Step-by-step mutations in a minibinder against a bacterial phosphohydrolase

The target, a bacterial phosphohydrolase (possibly one domain of it): MGDSLTGLIVATTLVLPSKKLIDVDSPMVLRRFGERSFAKGTRRENIQMCQEKIGLSLEEFVRISLESMQKISNDLGL
The starting binder, a 74-residue minibinder: QTLREAFEKFAEAVKNGSVSREEALDLIDKMEESTSSPGVKALLSIFKGLFKRVDPKNIEDAHEFFIAQIRDNL

The predicted pose of the binder on its target:
């Protein structure tokens, strides 16, 4: 889980000019999720498996995860 | 050692099936306070945000899956 979605969110942040997590939104992360060549270390099937177990849509899973990381962006150094 | 102790209490409470949502969120908060690792903090923050939204019928399955992910990162 953590090396799947957290890694994707970090990679999405680092390709922004600002490199600031607060500037990422869920459409950006969802678009990158669909790009199989982006962040190839991200195990997208594990993201989908986790989303299914918790009963959320992928959009909800990404949105909540991104918002949760943004709440602690200073602690993450992003 | 404090993070591992907090995690063990959380895992035990989940296994017993007696953890309310409020109790689980408090335990997650304690785990976040016990670590300086940015990667572990990110995982715990996501877990907390998702746990607020987990369908009660899926709580046990979701907890065990997330606990395994956290354990792998300790």

Where does the binder sit? It covers a patch of the target built mainly from helices. The patch is largely greasy, with Cys50, Ile54, Phe61, Ile64, Met69, Ile72 and Leu76, and charged residues such as Lys53, Arg63 and Asp75 are scattered among them. The flexible start of the target, Met1 to Asp3, lies at one side. The binder meets this patch with its third helix (Pro38, Ala42, Leu43, Ser45, Ile46, Leu50), the loop after it (Lys52, Arg53, Val54) and its fourth helix (Phe65, Phe66, Gln69).

How far can the answers be trusted? Structures and outcomes alike are computed, so they speak only for predicted interface quality, and no experiment backs them. Each step changes the best design so far, called the reference, which at first is the starting binder.

1. What would you expect alanine 42 to glycine, arginine 53 to lysine and phenylalanine 65 to tyrosine, made together, to do to the strength of binding? Probably weaken it; the prediction is worse, and the reference stays. Ala42, on the third helix, rests against the target's Met69 and Leu76, while Gly42 only grazes that area. Lys53 keeps Arg53's contact with the target's Ile64. Tyr65 gives up Met1 and Lys53, stays on Cys50 and adds Asn46. Glycine has no side chain to fill the space, which may contribute, but the three mutations cannot be separated.

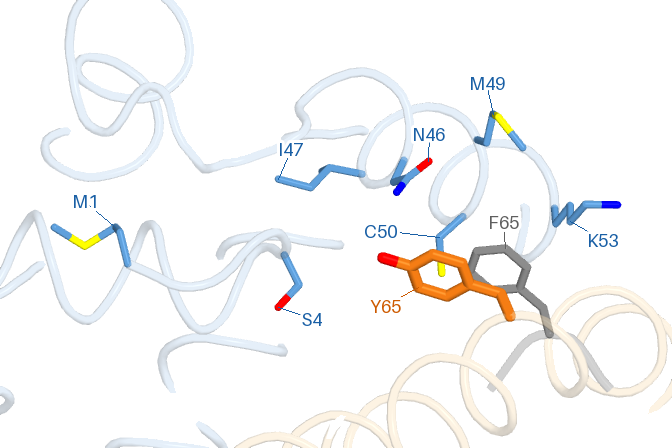
Close-up of phenylalanine 65 to tyrosine, with the old side chain in gray, the new one in orange and the target's Met1, Ser4, Asn46, Ile47, Met49, Cys50 and Lys53 in blue. Dashes in these pictures mark polar contacts in a single prediction; the text counts only contacts that most of the models share.

2. Does alanine 42 to tryptophan, on its own, improve binding to the target? No, it is predicted to make binding far worse, so the reference is unchanged. Ala42 is a small residue against the target's Met69 and Leu76. With Trp42 the model finds no placement it can trust, so there are no new contacts to read. The likely reason is size: tryptophan is far bulkier than the alanine it replaces.

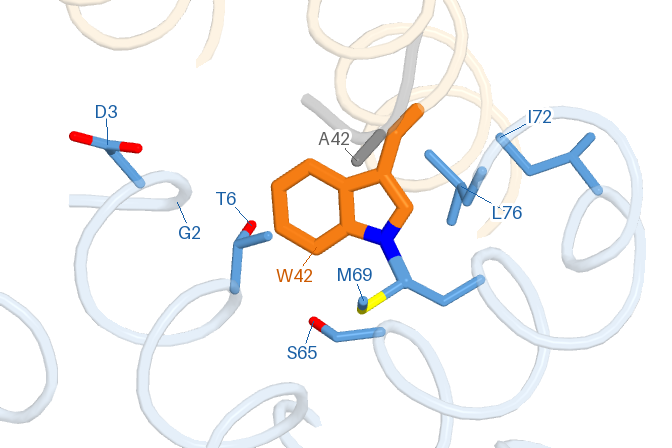
Close-up of alanine 42 to tryptophan, with the target's Gly2, Asp3, Thr6, Ser65, Met69, Ile72 and Leu76.

3. Could proline 38 to leucine, leucine 50 to tyrosine and glutamine 69 to lysine together boost binding? No, they likely reduce it, and by a wide margin in the prediction; the reference stands. In the reference, Pro38 touches the target's Leu76, Leu50 sits among Ile54, Phe61 and Ile64, and Gln69 lies on Met1 with a side-chain hydrogen bond to that residue's backbone. None of the replacements has a reliable modelled position. Tyrosine's larger, partly polar side chain may suit the greasy pocket around Leu50 poorly, though the blame cannot be assigned to one mutation.

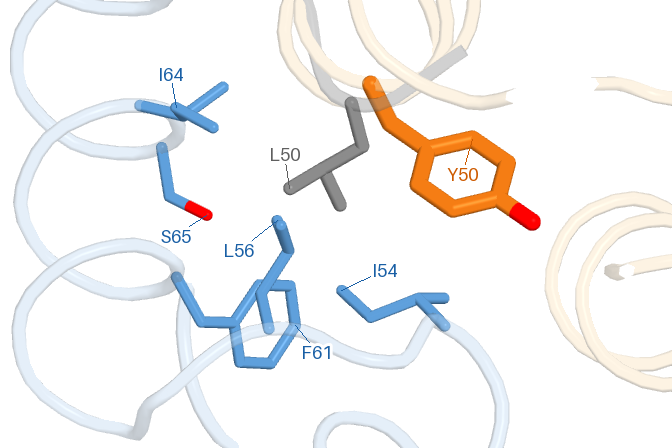
Close-up of leucine 50 to tyrosine, with the target's Ile54, Leu56, Phe61, Ile64 and Ser65.

4. Up, down or flat: how does lysine 52 to histidine, made alone, affect binding? Up, and strongly so in the prediction; this variant becomes the new reference. Lys52, in the loop after the third helix, sits near the target's Lys71, which carries the same positive charge. His52 makes no lasting contact of its own. Relief from that repulsion is the probable benefit, since histidine is mostly uncharged at neutral pH. Elsewhere, the binder's Glu32 now reaches the target's Ile72, and Gln69 rests on Gly2 and hydrogen-bonds to its backbone, while Leu50 lets go of Ile54.

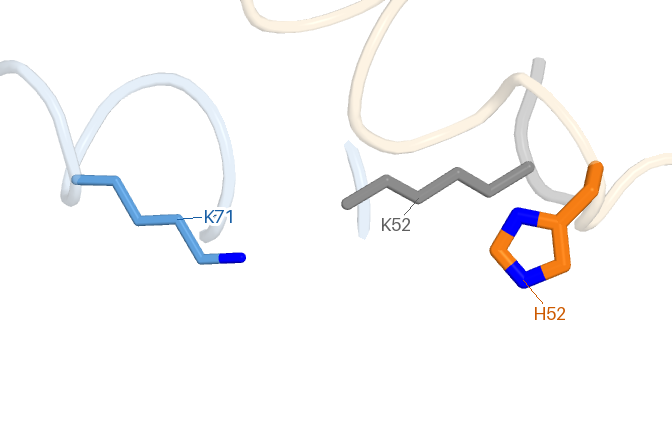
Close-up of lysine 52 to histidine, with the target's Lys71.

5. Better, worse or a tie: which tag fits lysine 41 to glutamine, leucine 50 to valine and asparagine 58 to aspartate, made together? Worse, by a large predicted margin, so the histidine 52 design remains the reference. Lys41 lies against the target's oppositely charged Asp75, and Gln41 merely brushes it and Ile72. Val50 trades Phe61 and Ile64 for Ile54. Asp58 loses both the contact with Ile54 and the side-chain hydrogen bond to Lys53's backbone. New contacts from Pro38, Ser45 and Arg53 do not rescue the prediction. Valine's smaller size may leave the Leu50 pocket underfilled, but three mutations share the result.

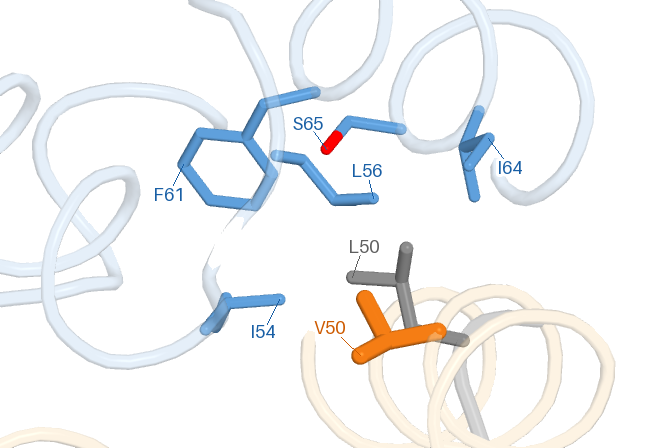
Close-up of leucine 50 to valine, with the target's Ile54, Leu56, Phe61, Ile64 and Ser65.

6. What would glutamate 32 to glutamine, leucine 50 to isoleucine and glutamine 69 to asparagine do to binding, if anything? Probably weaken it; the set is predicted worse and is not carried forward. Glu32 touches the target's Ile72 although its charge matches that of nearby Asp75; Gln32 makes no stable contact. Ile50 keeps Phe61 and Ile64 and even adds Ile54. Asn69 only skims Gly2 and Asp3, without the hydrogen bond to Gly2's backbone. Asparagine's shorter side chain may reach less well, though the other mutations cannot be ruled out.

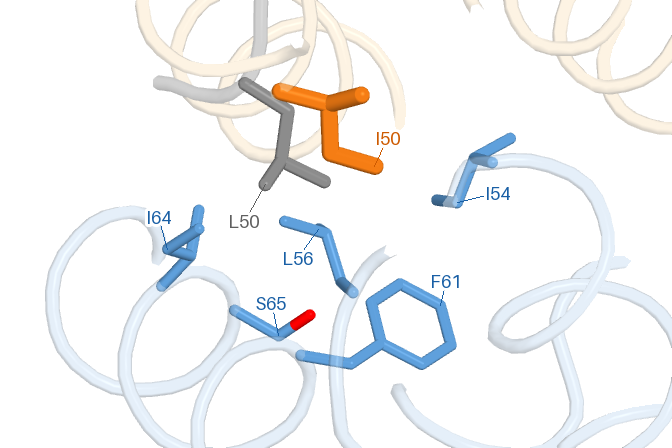
Close-up of leucine 50 to isoleucine, with the target's Ile54, Leu56, Phe61, Ile64 and Ser65.

7. Do arginine 53 to serine, phenylalanine 65 to leucine and aspartate 72 to asparagine improve binding as a set? No, the prediction is much worse, and the reference holds. Ser53 still touches the target's Ile64 and no longer places a positive charge near Arg63. Leu65 keeps Lys53 but loses Cys50, and Asn72 loses a faint touch on Met1. Glu32 also leaves Ile72, and Gln69 leaves Gly2 and Met1. Leucine lacks phenylalanine's flat aromatic ring, which may matter at position 65, but the set does not isolate it.

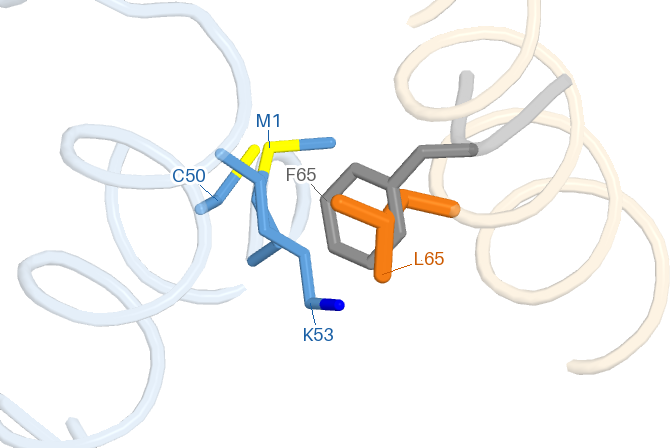
Close-up of phenylalanine 65 to leucine, with the target's Met1, Cys50 and Lys53.

8. Could arginine 53 to serine and phenylalanine 65 to leucine, joined by asparagine 58 to aspartate, boost binding? No, they likely reduce it greatly, and the reference is kept. Arg53 rests on the target's Ile64, Asn58 on Ile54 with a hydrogen bond to Lys53's backbone, and Phe65 on Cys50 and Lys53. The model cannot place any of the three replacements dependably. The contacts therefore give no explanation, and no single mutation can be blamed.

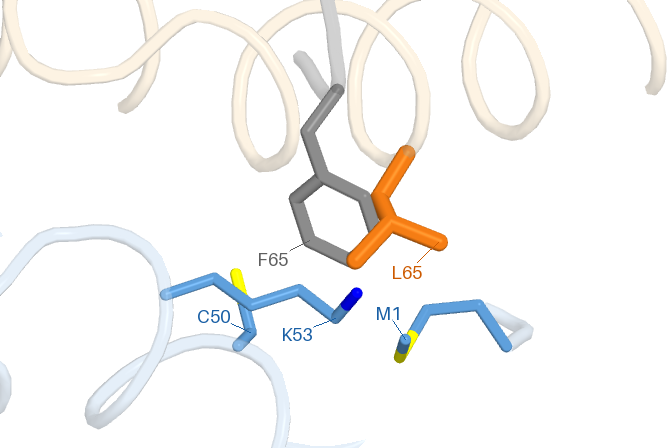
Close-up of phenylalanine 65 to leucine, with the target's Met1, Cys50 and Lys53.

9. Up, down or flat: where do lysine 41 to tyrosine, isoleucine 46 to serine and phenylalanine 66 to methionine take binding? Down, a long way in the prediction, so nothing changes in the reference. Lys41 lies by the target's Asp75, Ile46 covers Ser65 and Met69, and Phe66 rests on Ile54. The new side chains have no trustworthy modelled position. Serine is small and polar, a doubtful substitute for isoleucine beside Met69, but the three mutations act together.

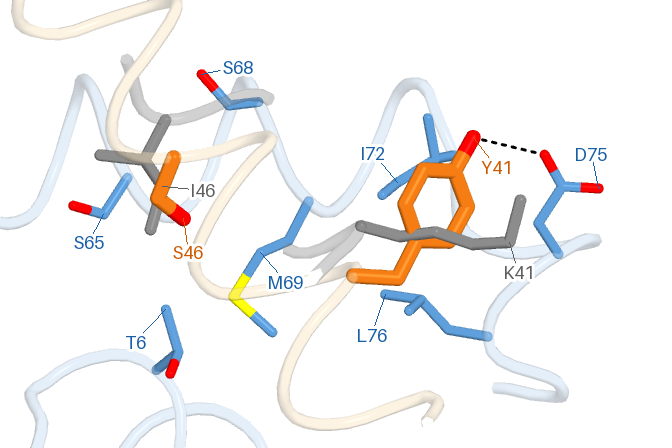
Close-up of isoleucine 46 to serine and lysine 41 to tyrosine, with the target's Thr6, Ser65, Ser68, Met69, Ile72, Asp75 and Leu76.

10. Which tag suits arginine 53 to leucine, made alone: better, worse or tie? Worse, and far worse as predicted; the reference keeps its arginine. This may surprise, because Arg53 sits near the target's equally positive Arg63, and Leu53 removes that clash while still touching Ile64. The local contacts do not explain the loss. What does change is further away: Gln69 no longer reaches Met1 or Gly2.

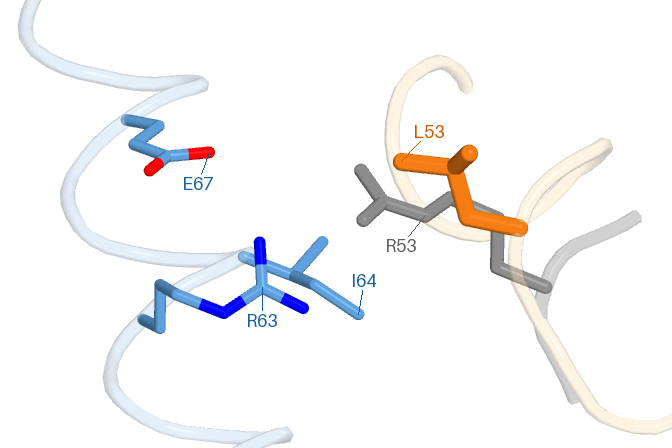
Close-up of arginine 53 to leucine, with the target's Arg63, Ile64 and Glu67.

11. What might serine 18 to glutamate, phenylalanine 66 to tyrosine and glutamine 69 to arginine do to the strength of binding? Probably weaken it; the prediction is worse, and the reference stays. Position 18 has no steady target contact before or after. Tyr66 moves from the target's Ile54 to Cys50. Arg69 gives up Met1, Gly2 and the hydrogen bond to Gly2's backbone, and only skims Ser4, Leu5, Asn46 and Cys50. Pro38 gains Leu76 and Leu50 gains Ile54, without making up the difference. Arginine's bulk and charge may fit poorly at position 69, but the set leaves this open.

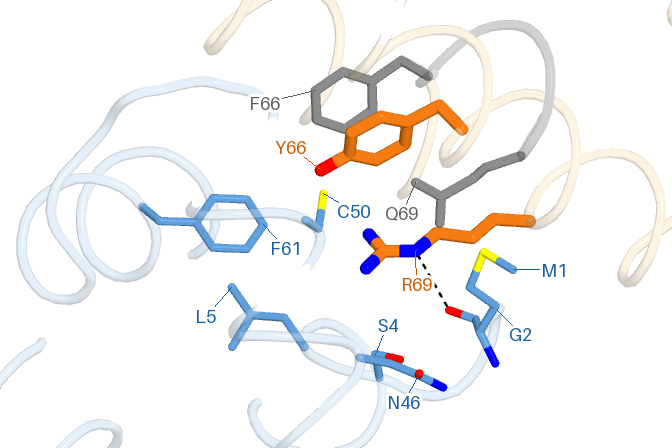
Close-up of glutamine 69 to arginine and phenylalanine 66 to tyrosine, with the target's Met1, Gly2, Ser4, Leu5, Asn46, Cys50 and Phe61.

12. Do alanine 42 to valine, valine 54 to threonine and aspartate 55 to alanine together improve binding? No, binding is predicted to be much worse, and the reference is retained. Ala42 rests on the target's Met69, Val54 on Ile54 and Asp55 on Gly55. The model settles on no reliable position for the replacements. Threonine is more polar than valine, which may not suit greasy Ile54, but nothing here separates the three.

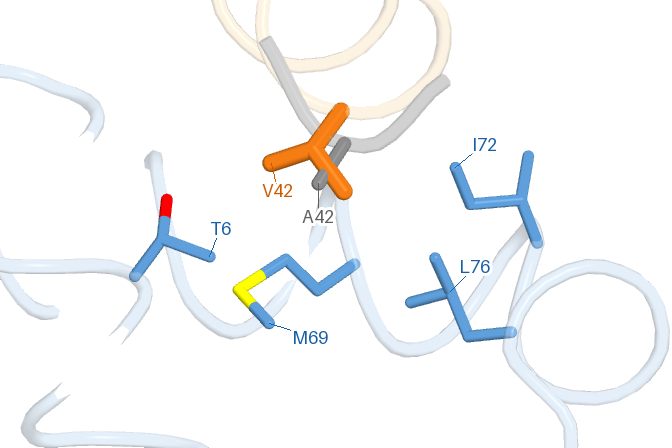
Close-up of alanine 42 to valine, with the target's Thr6, Met69, Ile72 and Leu76.

13. Could phenylalanine 66 to isoleucine, on its own, boost binding? No, it likely reduces it sharply, so Phe66 stays in the reference. Ile66 still touches the target's Ile54, as Phe66 does, but Gln69, on the same helix, loses Met1 and Gly2. Isoleucine is smaller and not aromatic, so it may support this part of the interface less well.

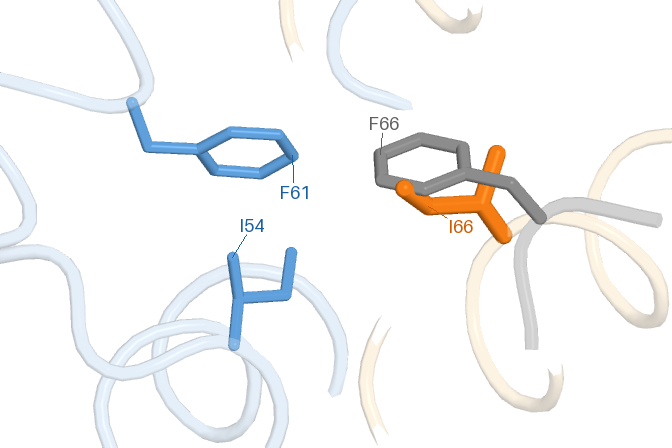
Close-up of phenylalanine 66 to isoleucine, with the target's Ile54 and Phe61.

14. Up, down or flat: what is the effect of lysine 41 to tyrosine, serine 45 to leucine and asparagine 58 to methionine? Down, by a large predicted margin, with no change to the reference. Lys41 lies by the target's Asp75. Ser45 touches Ser68 and Ile72, and its side chain hydrogen-bonds to Ser68's backbone. Asn58 touches Ile54 and bonds to Lys53's backbone. The replacements have no dependable modelled contacts. Leucine is larger than serine and may crowd position 45, though the cause could lie with any of the three.

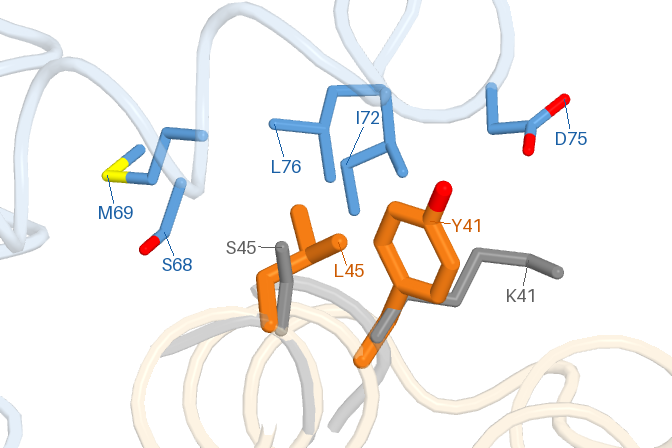
Close-up of serine 45 to leucine and lysine 41 to tyrosine, with the variant laid onto the earlier design's pose and the target's Ser68, Met69, Ile72, Asp75 and Leu76 shown.

15. Better, worse or tie for asparagine 58 to phenylalanine, made alone? Worse, and far worse in the prediction; the reference keeps Asn58. Phe58 still touches the target's Ile54 but cannot make the side-chain hydrogen bond to Lys53's backbone. Arg53 moves away from Arg63, and Gln69 loses Met1 and Gly2. A large, nonpolar ring is probably a poor match for a spot beside charged Glu52 and Lys53.

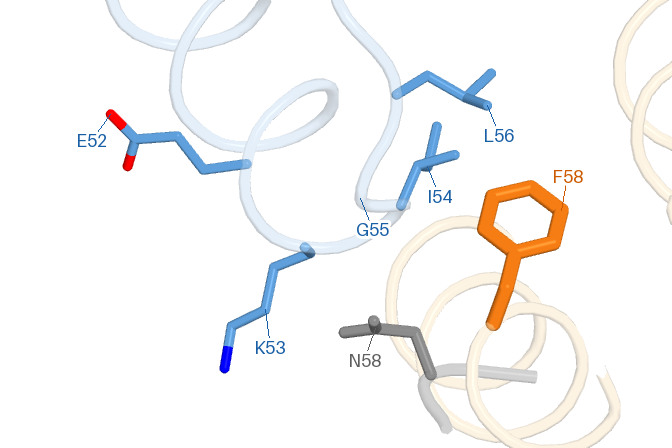
Close-up of asparagine 58 to phenylalanine, with the target's Glu52, Lys53, Ile54, Gly55 and Leu56.

16. What would you expect proline 38 to lysine, serine 45 to alanine and asparagine 58 to arginine to do together? Probably strengthen binding; the prediction is plainly better, and all three mutations enter the reference. Lys38 rests on the target's Leu76, which Pro38 only brushed. Ala45 keeps Ser68 and Ile72 but gives up the side-chain hydrogen bond to Ser68's backbone. Arg58 also gives up a hydrogen bond, to Lys53's backbone, and lightly touches Glu52, Lys53, Ile54 and Gly55. Ala42 gains Thr6. Lysine's longer side chain may help it cover Leu76, but credit cannot be divided among the three.

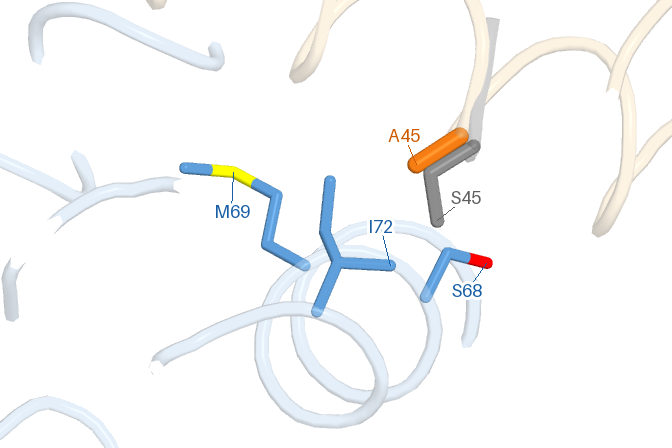
Close-up of serine 45 to alanine, with the target's Ser68, Met69 and Ile72.

17. Do glutamate 8 to aspartate, isoleucine 46 to valine and histidine 52 to proline improve binding to the target? No, the set is predicted to be far worse and is not carried forward. Positions 8 and 52 have no steady target contact before or after. Val46 keeps Ser65 and Met69 and adds Thr6, and Arg58 gains a side-chain hydrogen bond to Glu52's backbone. Against that, Ala42 swaps Met69 for Leu76, Arg53 moves away from Arg63, and Asp55 leaves Gly55. These contacts do not clearly explain so large a drop.

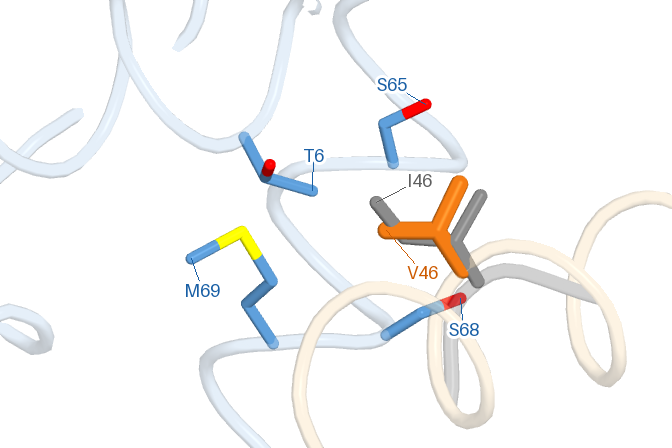
Close-up of isoleucine 46 to valine, with the target's Thr6, Ser65, Ser68 and Met69.

Which design is best overall? It is the one from step 16, with lysine 38, alanine 45, histidine 52 and arginine 58, and it is predicted to be far better than the starting binder.

The best design: QTLREAFEKFAEAVKNGSVSREEALDLIDKMEESTSSKGVKALLAIFKGLFHRVDPKRIEDAHEFFIAQIRDNL

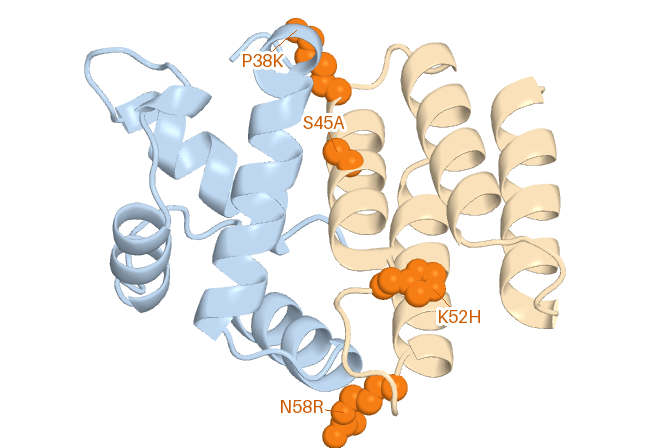
The whole final complex, with the target in pale blue, the binder in pale orange and the side chains that differ from the start as orange spheres.

What does this target want from a binder? The predictions favor a greasy core on the third helix: Leu50 against Phe61 and Ile64, and Ile46 against Ser65 and Met69. Every replacement tried at these two positions came in a losing set, so the preference is suggestive, not proven. Position 42 favors small alanine; tryptophan alone is predicted to be very harmful. Position 45 tolerates alanine, at least in the winning set, so its side-chain hydrogen bond does not seem essential.

On the fourth helix, the predictions favor aromatic Phe65 and Phe66 near Cys50, Lys53 and Ile54. Only isoleucine 66 was tested alone, with a large loss. Gln69 beside Met1 is also best kept, since lysine, asparagine and arginine all appeared in losing sets.

Charge needs case-by-case care. Removing the positive charge of Lys52 near Lys71 is the clearest predicted gain, yet Arg53 is worth keeping despite nearby Arg63, for reasons the contacts leave unclear. At position 58, avoid phenylalanine; arginine is acceptable in the winning set. Lysine at 38, over Leu76, shares that same uncertain credit.